# Fitting a nanobody to 7,8-dihydroneopterin aldolase

A partly acidic protein surface poses a chemical problem: a binder must replace the water around its carboxylates while also fitting the nonpolar patches beside them. This site, on an actinomycete 7,8-dihydroneopterin aldolase, mixes glutamate and aspartate with alanine, isoleucine and histidine across helices and loops.

Target: MGGDVPGTIELKGLTVHGHHGVYENERAQGQAFVVDVSLEVDLQKSIASDEVGDTVHYGELADELAAIVAGEPVKLIETLTSRLLDHCLSSPLVQAATVTVHKPHAPIPHAFGDVAVTLSGRRS

Starting nanobody: QVQLQESGGGLVQPGGSLRLSCAASGLISRIIAMSWYRQAPGKERELVATTFPRSGGTQYADSVKGRFTISRDNAKNTVSLQMNSLKPEDTAVYYCNLADKDSGETENYWGQGTQVTVSS

Predicted complex (target, then binder):
């Protein structure tokens, strides 16, 4: 066997209050942001060992992503999405990641269901 | 119940270097993130750098990438910011922040700040 067992770890619907946006009331009051993450990870070692240290600990990842969303505001959701993606890719076990940030309560003066930005990246 | 103490600020000439340090003490449960922020007079507080002790990840403001390095001492709950190639625009009060998770809740703690002045 070539040593790889490629798999996907997903964290969906991570909902965090944050203050991102360009408008004063957004930055003062904040709103909910929803984060979806899909990670490409080689699962061979963790399947063999059954040890949490050999895989991505999704509970700890969720806490770290939540800290970014709840942290210092940015103006654009693509900036926030890029920060979350960079964080996912900083883990040495993550080969690629896709991150979506939803801003369902964006201050748009029209009826709409959702606004979201998706970014993907790969460890080179 | 967490206390943060910054040190290492001062006056430095353009092109110079400083190393800031922040020590965390008190009832720490699980550190999620340690960060440096700065606030120049008349400006909003801005994020400078973050480190995530569990994953080892770091993030930097674009204005400091390549010049500043955040690092931590795993044994002491201490975070440092090495600031190289300093510019007058880096003049600010620098604040340490710690995000700690206790019993399912995340609390943010702030230091009192240390002044960095870059001037000839």
């Amino acid at each position: 066997m070539g040593g790889d067992v490629p798999g996907t770890i997903e964290l969906k619907g991570l909902t965090v209050h944050g203050h991102h946006g360009v408008y004063e009331n957004e930055r003062a009051q904040g709103q909910a942001f929803v984060v979806d993450v899909s990670l490409e990870v080689d699962l061979q070692k963790s399947i063999a060992s059954d040890e949490v240290g050999d895989t991505v600990h999704y509970g700890e990842l969720a806490d770290e992503l939540a800290a970014i969303v709840a942290g210092e505001p940015v103006k654009l959701i693509e900036t926030l999405t890029s920060r979350l993606l960079d964080h996912c890719l900083s883990s040495p076990l993550v080969q690629a990641a896709t991150v979506t940030v939803h801003k369902p309560h964006a201050p748009i003066p029209h009826a709409f269901g959702d606004v979201a930005v998706t970014l993907s990246g790969r460890r080179s | 119940q967490v206390q943060l103490q910054e040190s290492g600020g001062g006056l430095v000439q353009p092109g110079g270097s400083l190393r800031l340090s922040c020590a965390a003490s008190g009832l720490i449960s699980r550190i999620i993130a340690m960060s440096w922020y700065r606030q120049a007079p008349g400006k909003e507080r801005e994020l400078v750098a973050t480190t995530f002790p569990r994953s080892g990840g770091t993030q930097y403001a674009d204005s400091v990438k390549g010049r500043f390095t955040i690092s931590r001492d795993n044994a002491k709950n201490t975070v440092s910011l090495q600031m190289n190639s300093l510019k007058p625009e880096d003049t600010a009060v620098y604040y340490c922040n710690l995000a700690d998770k206790d019993s399912g809740e995340t609390e943010n703690y702030w230091g009192q700040g240390t002044q960095v002045t870059v001037s000839s």

Numbering runs sequentially along each chain, without an antibody scheme. Every effect comes from comparing predicted complexes, so both structures and outcomes are computed rather than measured. Each variant is built on the best design so far, called the parent.

## R54Y and G57Q

Q: In the binder's CDR2, Arg54 lies against target Glu60 and forms a salt bridge with it, while Gly57 grazes target Ser90. What do tyrosine and glutamine do here?

A: They are predicted to diminish binding sharply, and the starting design remains the parent. The variant has no reliable placement. Losing the charge pair is a plausible cause, though the two substitutions cannot be separated.

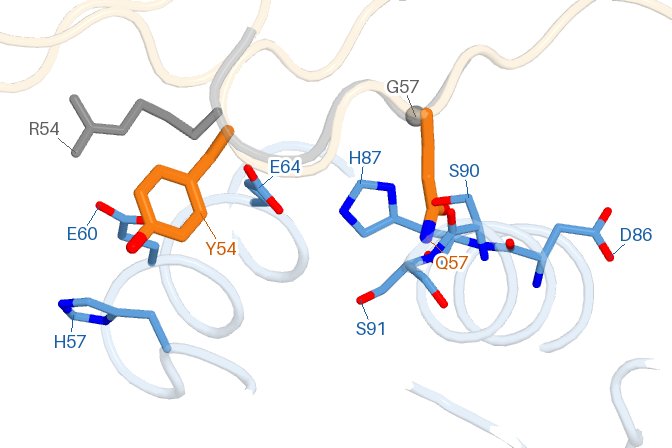
R54Y and G57Q laid onto the parent's pose near target Glu60, Glu64 and Ser90, with old side chains gray, new ones orange and target residues blue. In every panel, a dashed line is a polar contact in that particular model; the text counts only contacts that most of the models share.

## S55K and Q59W

Q: Binder Ser55, in CDR2, hydrogen-bonds to target Glu64 through both backbone and side chain. Binder Gln59 rests on target Arg83 and bonds to its backbone. How do lysine and tryptophan compare?

A: Predicted binding is greatly diminished, so neither is kept. No trustworthy complex emerges. Lysine complements glutamate in charge, but may be too long to replace serine's close bond, and tryptophan adds considerable bulk.

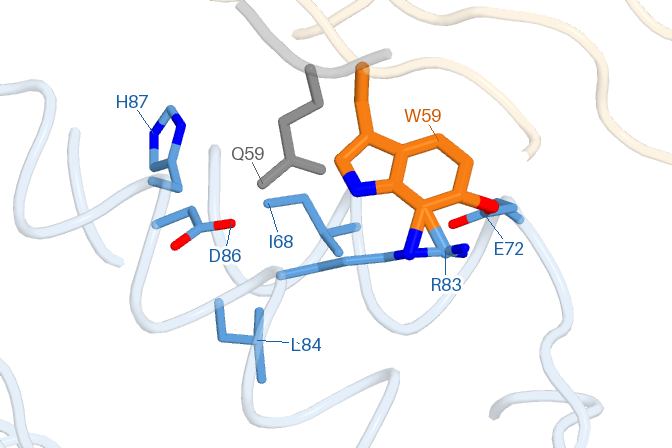
Q59W with target Arg83, Asp86 and His87.

## F52M and R54D

Q: The ring of binder Phe52, in CDR2, sits against target Glu64, Ile68 and His87. What happens with methionine there and aspartate replacing Arg54, the partner of target Glu60?

A: This variant is predicted to diminish binding severely and is dropped. Its orientation is uncertain. Aspartate could repel Glu60, and flexible methionine may fit less well than a flat ring.

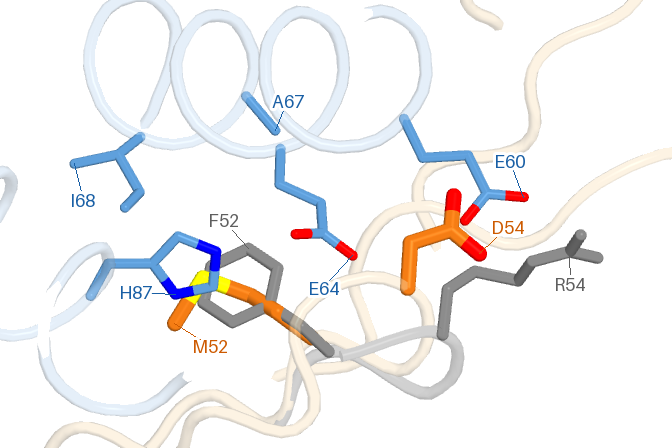
F52M and R54D overlaid on the parent's pose, with target Glu60, Glu64, Ile68 and His87.

## R30Y and R54H

Q: Binder Arg30, in CDR1, forms a salt bridge with target Asp63, as Arg54 does with target Glu60. Can tyrosine and histidine stand in?

A: The pair is expected to diminish binding, leaving the parent unchanged. No dependable contacts can be read. Both replacements are shorter and largely neutral, so the acidic helix probably loses two charge partners.

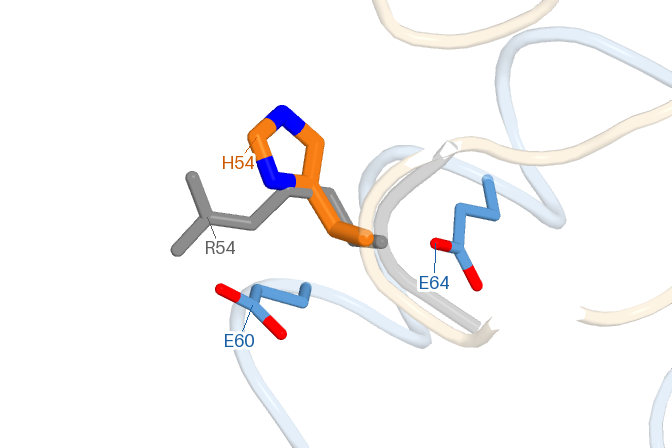
R54H beside target Glu60 and Glu64.

## S55Q and K101G

Q: Binder Ser55 bonds to target Glu64, and Lys101 in CDR3 leans on target Asp63 in a salt bridge. What follows from glutamine and glycine?

A: Diminished binding is predicted, and the variant is set aside without a convincing pose. Glutamine may carry its polar group too far out, or glycine may loosen CDR3.

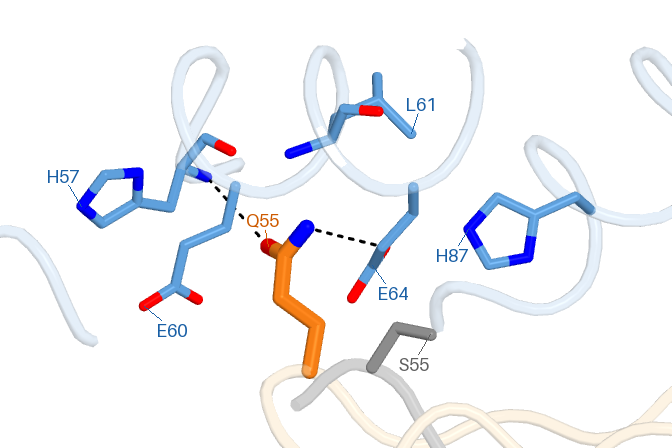
S55Q among target Glu60, Leu61, Glu64 and His87.

## T106V

Q: Binder Thr106, in CDR3, makes no lasting target contact. What does exchanging its hydroxyl for a methyl group do?

A: Predicted binding is essentially unchanged, so the parent stays. Val106 touches target Ala67, as does binder Ile32. Binder Trp110 meets target Glu72, and binder Glu44 pairs with target Lys75. Meanwhile binder Leu47 and Gln59 stop packing against target Glu72 and Arg83, respectively, so gains and losses may cancel.

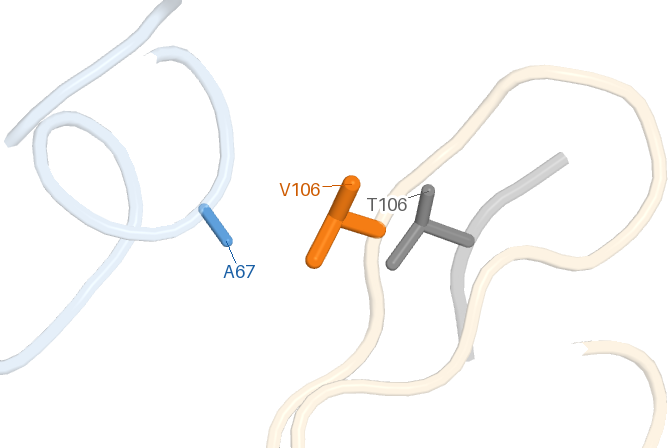
T106V next to target Ala67.

## G57Y and K101S

Q: Binder Gly57 only brushes target Ser90, while Lys101 pairs with target Asp63. How do tyrosine and serine fare?

A: They are predicted to diminish binding strongly and are discarded. Without a credible pose the cause is unclear, though a rigid ring may be hard to fit where glycine sits.

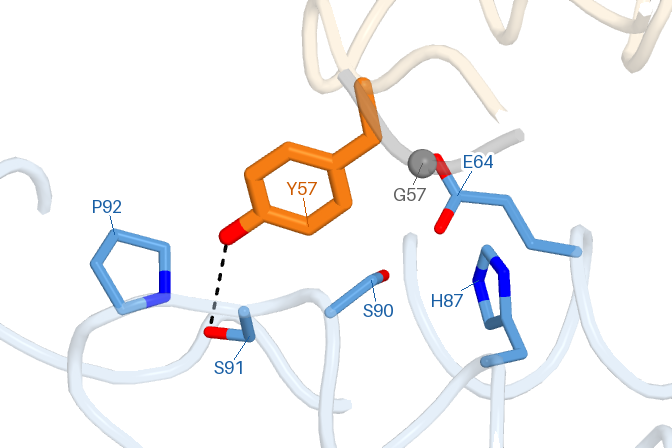
G57Y near target Glu64, His87, Ser90 and Ser91.

## G57R

Q: Binder Gly57 has no side chain and scarcely reaches target Ser90. What does arginine alone do?

A: It is predicted to boost binding, and this variant becomes the parent. Arg57 forms a salt bridge with target Glu64, lies against target His87 and Ser91, and hydrogen-bonds to target Ser90. Its flexible chain and charged tip appear to suit this polar gap.

Elsewhere, binder Ile32 gains target Ala67 and binder Trp110 gains target Glu72. Binder Ser55 loses its backbone bond, and Leu47 and Gln59 lose their packing.

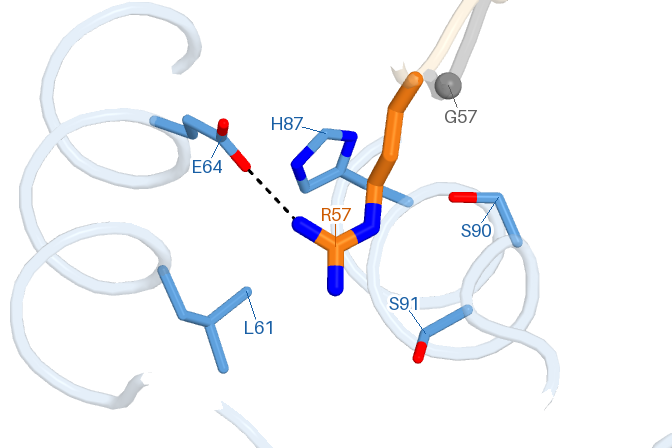
G57R with target Glu64, His87, Ser90 and Ser91.

## F52L and T106N

Q: Binder Phe52 covers target Glu64, Ile68 and His87, and in this parent Thr106 touches target Ala67. What about leucine and asparagine?

A: A steep fall in binding is predicted, so the G57R parent stands. The variant's placement is unresolved. Leucine may cover the patch poorly, and asparagine's amide is an unlikely match for alanine's methyl group.

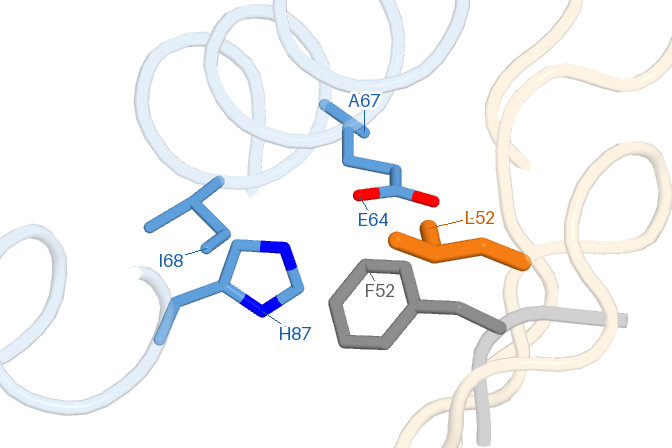
F52L facing target Glu64, Ile68 and His87.

## F52W and Q59L

Q: Binder Phe52 contacts target Glu64, Ile68 and His87, while Gln59 now just skirts target Asp86, His87 and Ser90. What do tryptophan and leucine bring?

A: Together they are predicted to diminish binding, and neither is retained. Trp52 keeps Glu64 and His87 but misses Ile68, Leu59 only grazes Ser90, and binder Arg57 stops packing on His87. The larger ring may fit less well and disturb its neighbor, although leucine could also contribute.

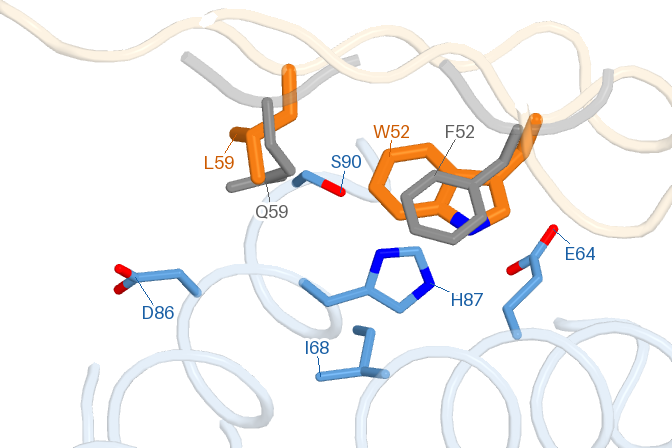
F52W and Q59L with target Glu64, Ile68, His87 and Ser90.

## F52V and S55Y

Q: Binder Phe52 spans target Glu64, Ile68 and His87, and Ser55 bonds to the same glutamate. What if the first shrinks to valine and the second grows to tyrosine?

A: Binding is expected to diminish drastically, so the parent is kept. No firm pose is found. Valine may leave a hollow while tyrosine crowds the helix.

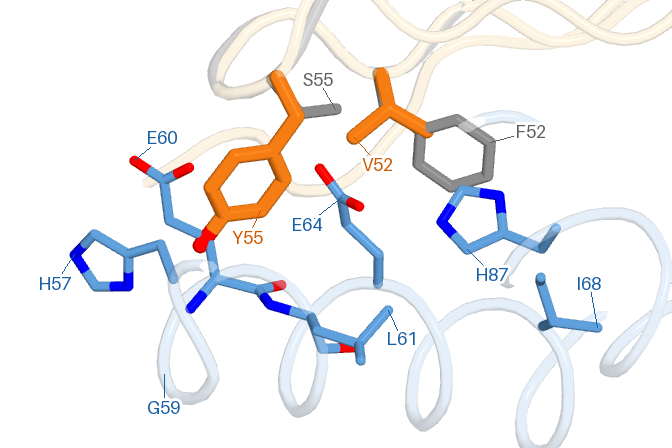
F52V and S55Y superimposed on the parent's pose, with target Glu60, Glu64, Ile68 and His87.

## S103G and T106V

Q: In CDR3, binder Ser103 has no stable target contact and Thr106 rests on target Ala67. What do glycine and valine do together?

A: The combination is predicted to boost binding and joins G57R in the new parent. Gly103 makes no steady contact either, but Val106 reaches both target Ala67 and Ala70, a sensible nonpolar match. Since T106V alone is neutral in the starting design, the gain may depend on glycine's flexibility or on the presence of Arg57.

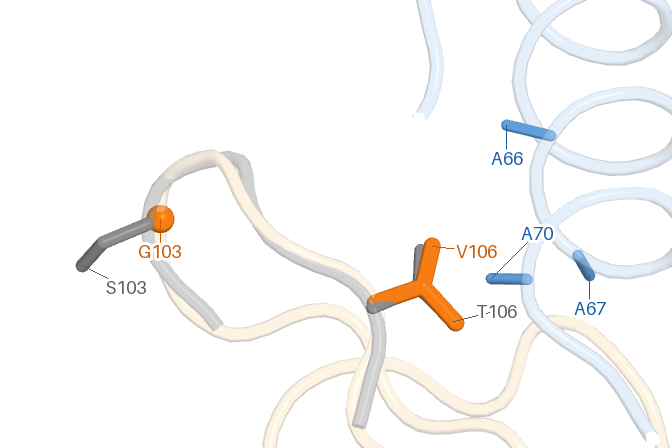
S103G and T106V near target Ala66, Ala67 and Ala70.

## S55G and R57H

Q: Binder Ser55 hydrogen-bonds to target Glu64, and Arg57 lies along target His87, Ser90 and Ser91. How do glycine and histidine perform?

A: The prediction is greatly diminished binding, and both are rejected. Gly55 hardly reaches Glu64, and binder Val106 loses target Ala70. His57 still touches His87 and Ser91 and bonds to Ser90, so the loss may reflect the missing hydroxyl and positive charge near Glu64.

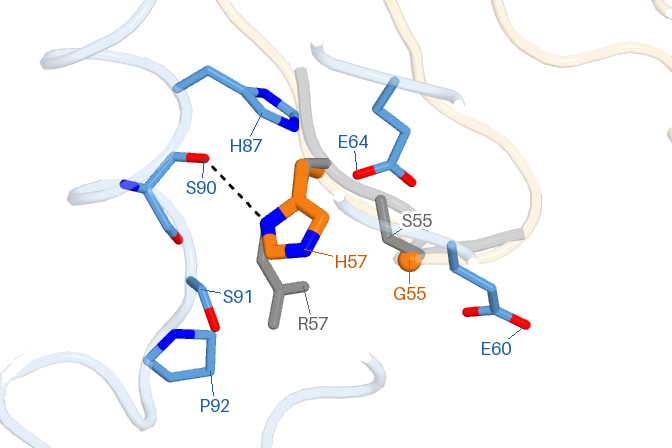
S55G and R57H with target Glu64, His87, Ser90 and Ser91.

## S55L and R57G

Q: Starting again from binder Ser55 on target Glu64 and Arg57 on target His87, Ser90 and Ser91, what do leucine and glycine do?

A: They are predicted to diminish binding heavily, and the parent holds. The complex is too uncertain to show contacts. Glycine undoes the earlier arginine gain, and leucine's side chain cannot hydrogen-bond to a carboxylate, so both probably cost something.

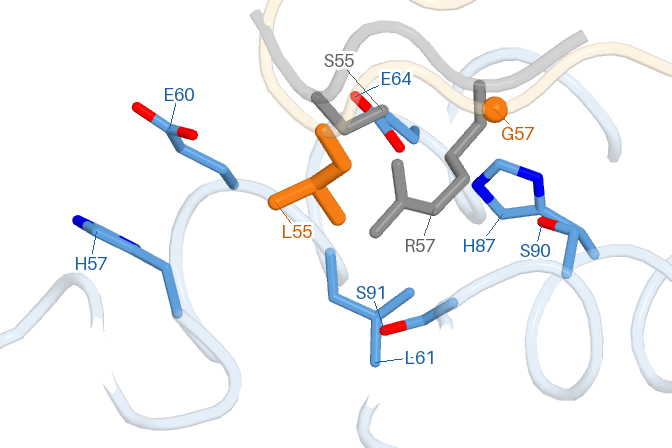
S55L and R57G near target Glu64, His87 and Ser90.

## I32L and K101L

Q: Binder Ile32, in CDR1, touches target Asp63, Glu64 and Ala67, and Lys101 forms a salt bridge with Asp63. What happens when both become leucine?

A: A boost in binding is predicted, and both are carried forward. Leu32 touches only Asp63, and Leu101 has no lasting contact. In the binder's framework, Tyr37 gains a hydrogen bond to the backbone of target Glu72, and Leu47 packs against that glutamate and bonds to it through backbone. Binder Arg45 loses its salt bridge to Glu72, Arg57 its packing on target Ser90, and Val106 its contact with Ala67.

The local contacts do not explain the gain, though a small shift toward Glu72 might. Neither substitution can be credited alone.

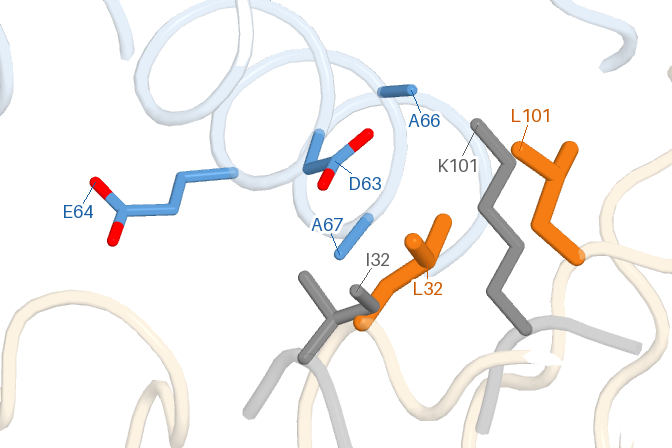
I32L and K101L with target Asp63, Glu64 and Ala67.

## What this target wants

The best design carries I32L, G57R, K101L, S103G and T106V. It is predicted to bind far better than the start, with moderate confidence in its interface.

Final nanobody: QVQLQESGGGLVQPGGSLRLSCAASGLISRILAMSWYRQAPGKERELVATTFPRSGRTQYADSVKGRFTISRDNAKNTVSLQMNSLKPEDTAVYYCNLADLDGGEVENYWGQGTQVTVSS

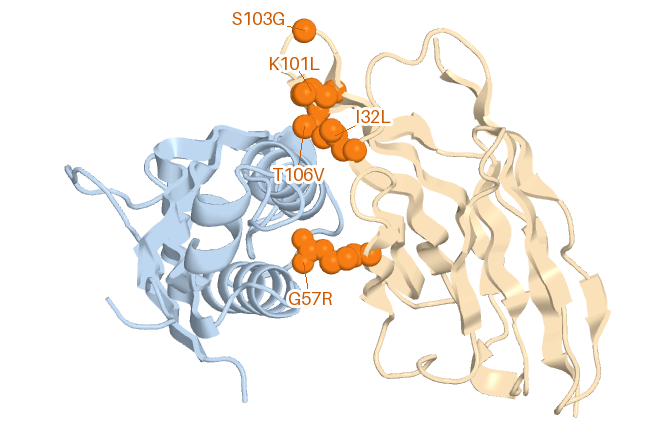
The whole final complex, with the target pale blue, the binder pale orange and the changed side chains as orange spheres.

The predictions favor a CDR2 that surrounds target Glu64 and His87. Binder position 57 suits arginine, the only gain traced to a single substitution. Position 52 appears to want a phenylalanine-sized ring reaching target Ile68, position 55 a small hydroxyl for Glu64, and position 54 an arginine, which ends up against target Glu60 and bonded to target His57. Evidence for those three comes only from paired substitutions.

Around this core, binder Arg30 and Leu32 meet target Asp63, and binder Gln59 bonds to target His87. Binder Val106 and Asn108 meet target Ala70 through nonpolar packing and a hydrogen bond, respectively, while framework Tyr37 and Leu47 hold target Glu72.

The predictions argue against resizing binder Phe52 or Ser55, or exchanging the CDR2 arginines for neutral or acidic residues. Positive charge is not needed everywhere, however: the favored design gives up the Lys101 salt bridge and keeps its arginines facing the acidic helix.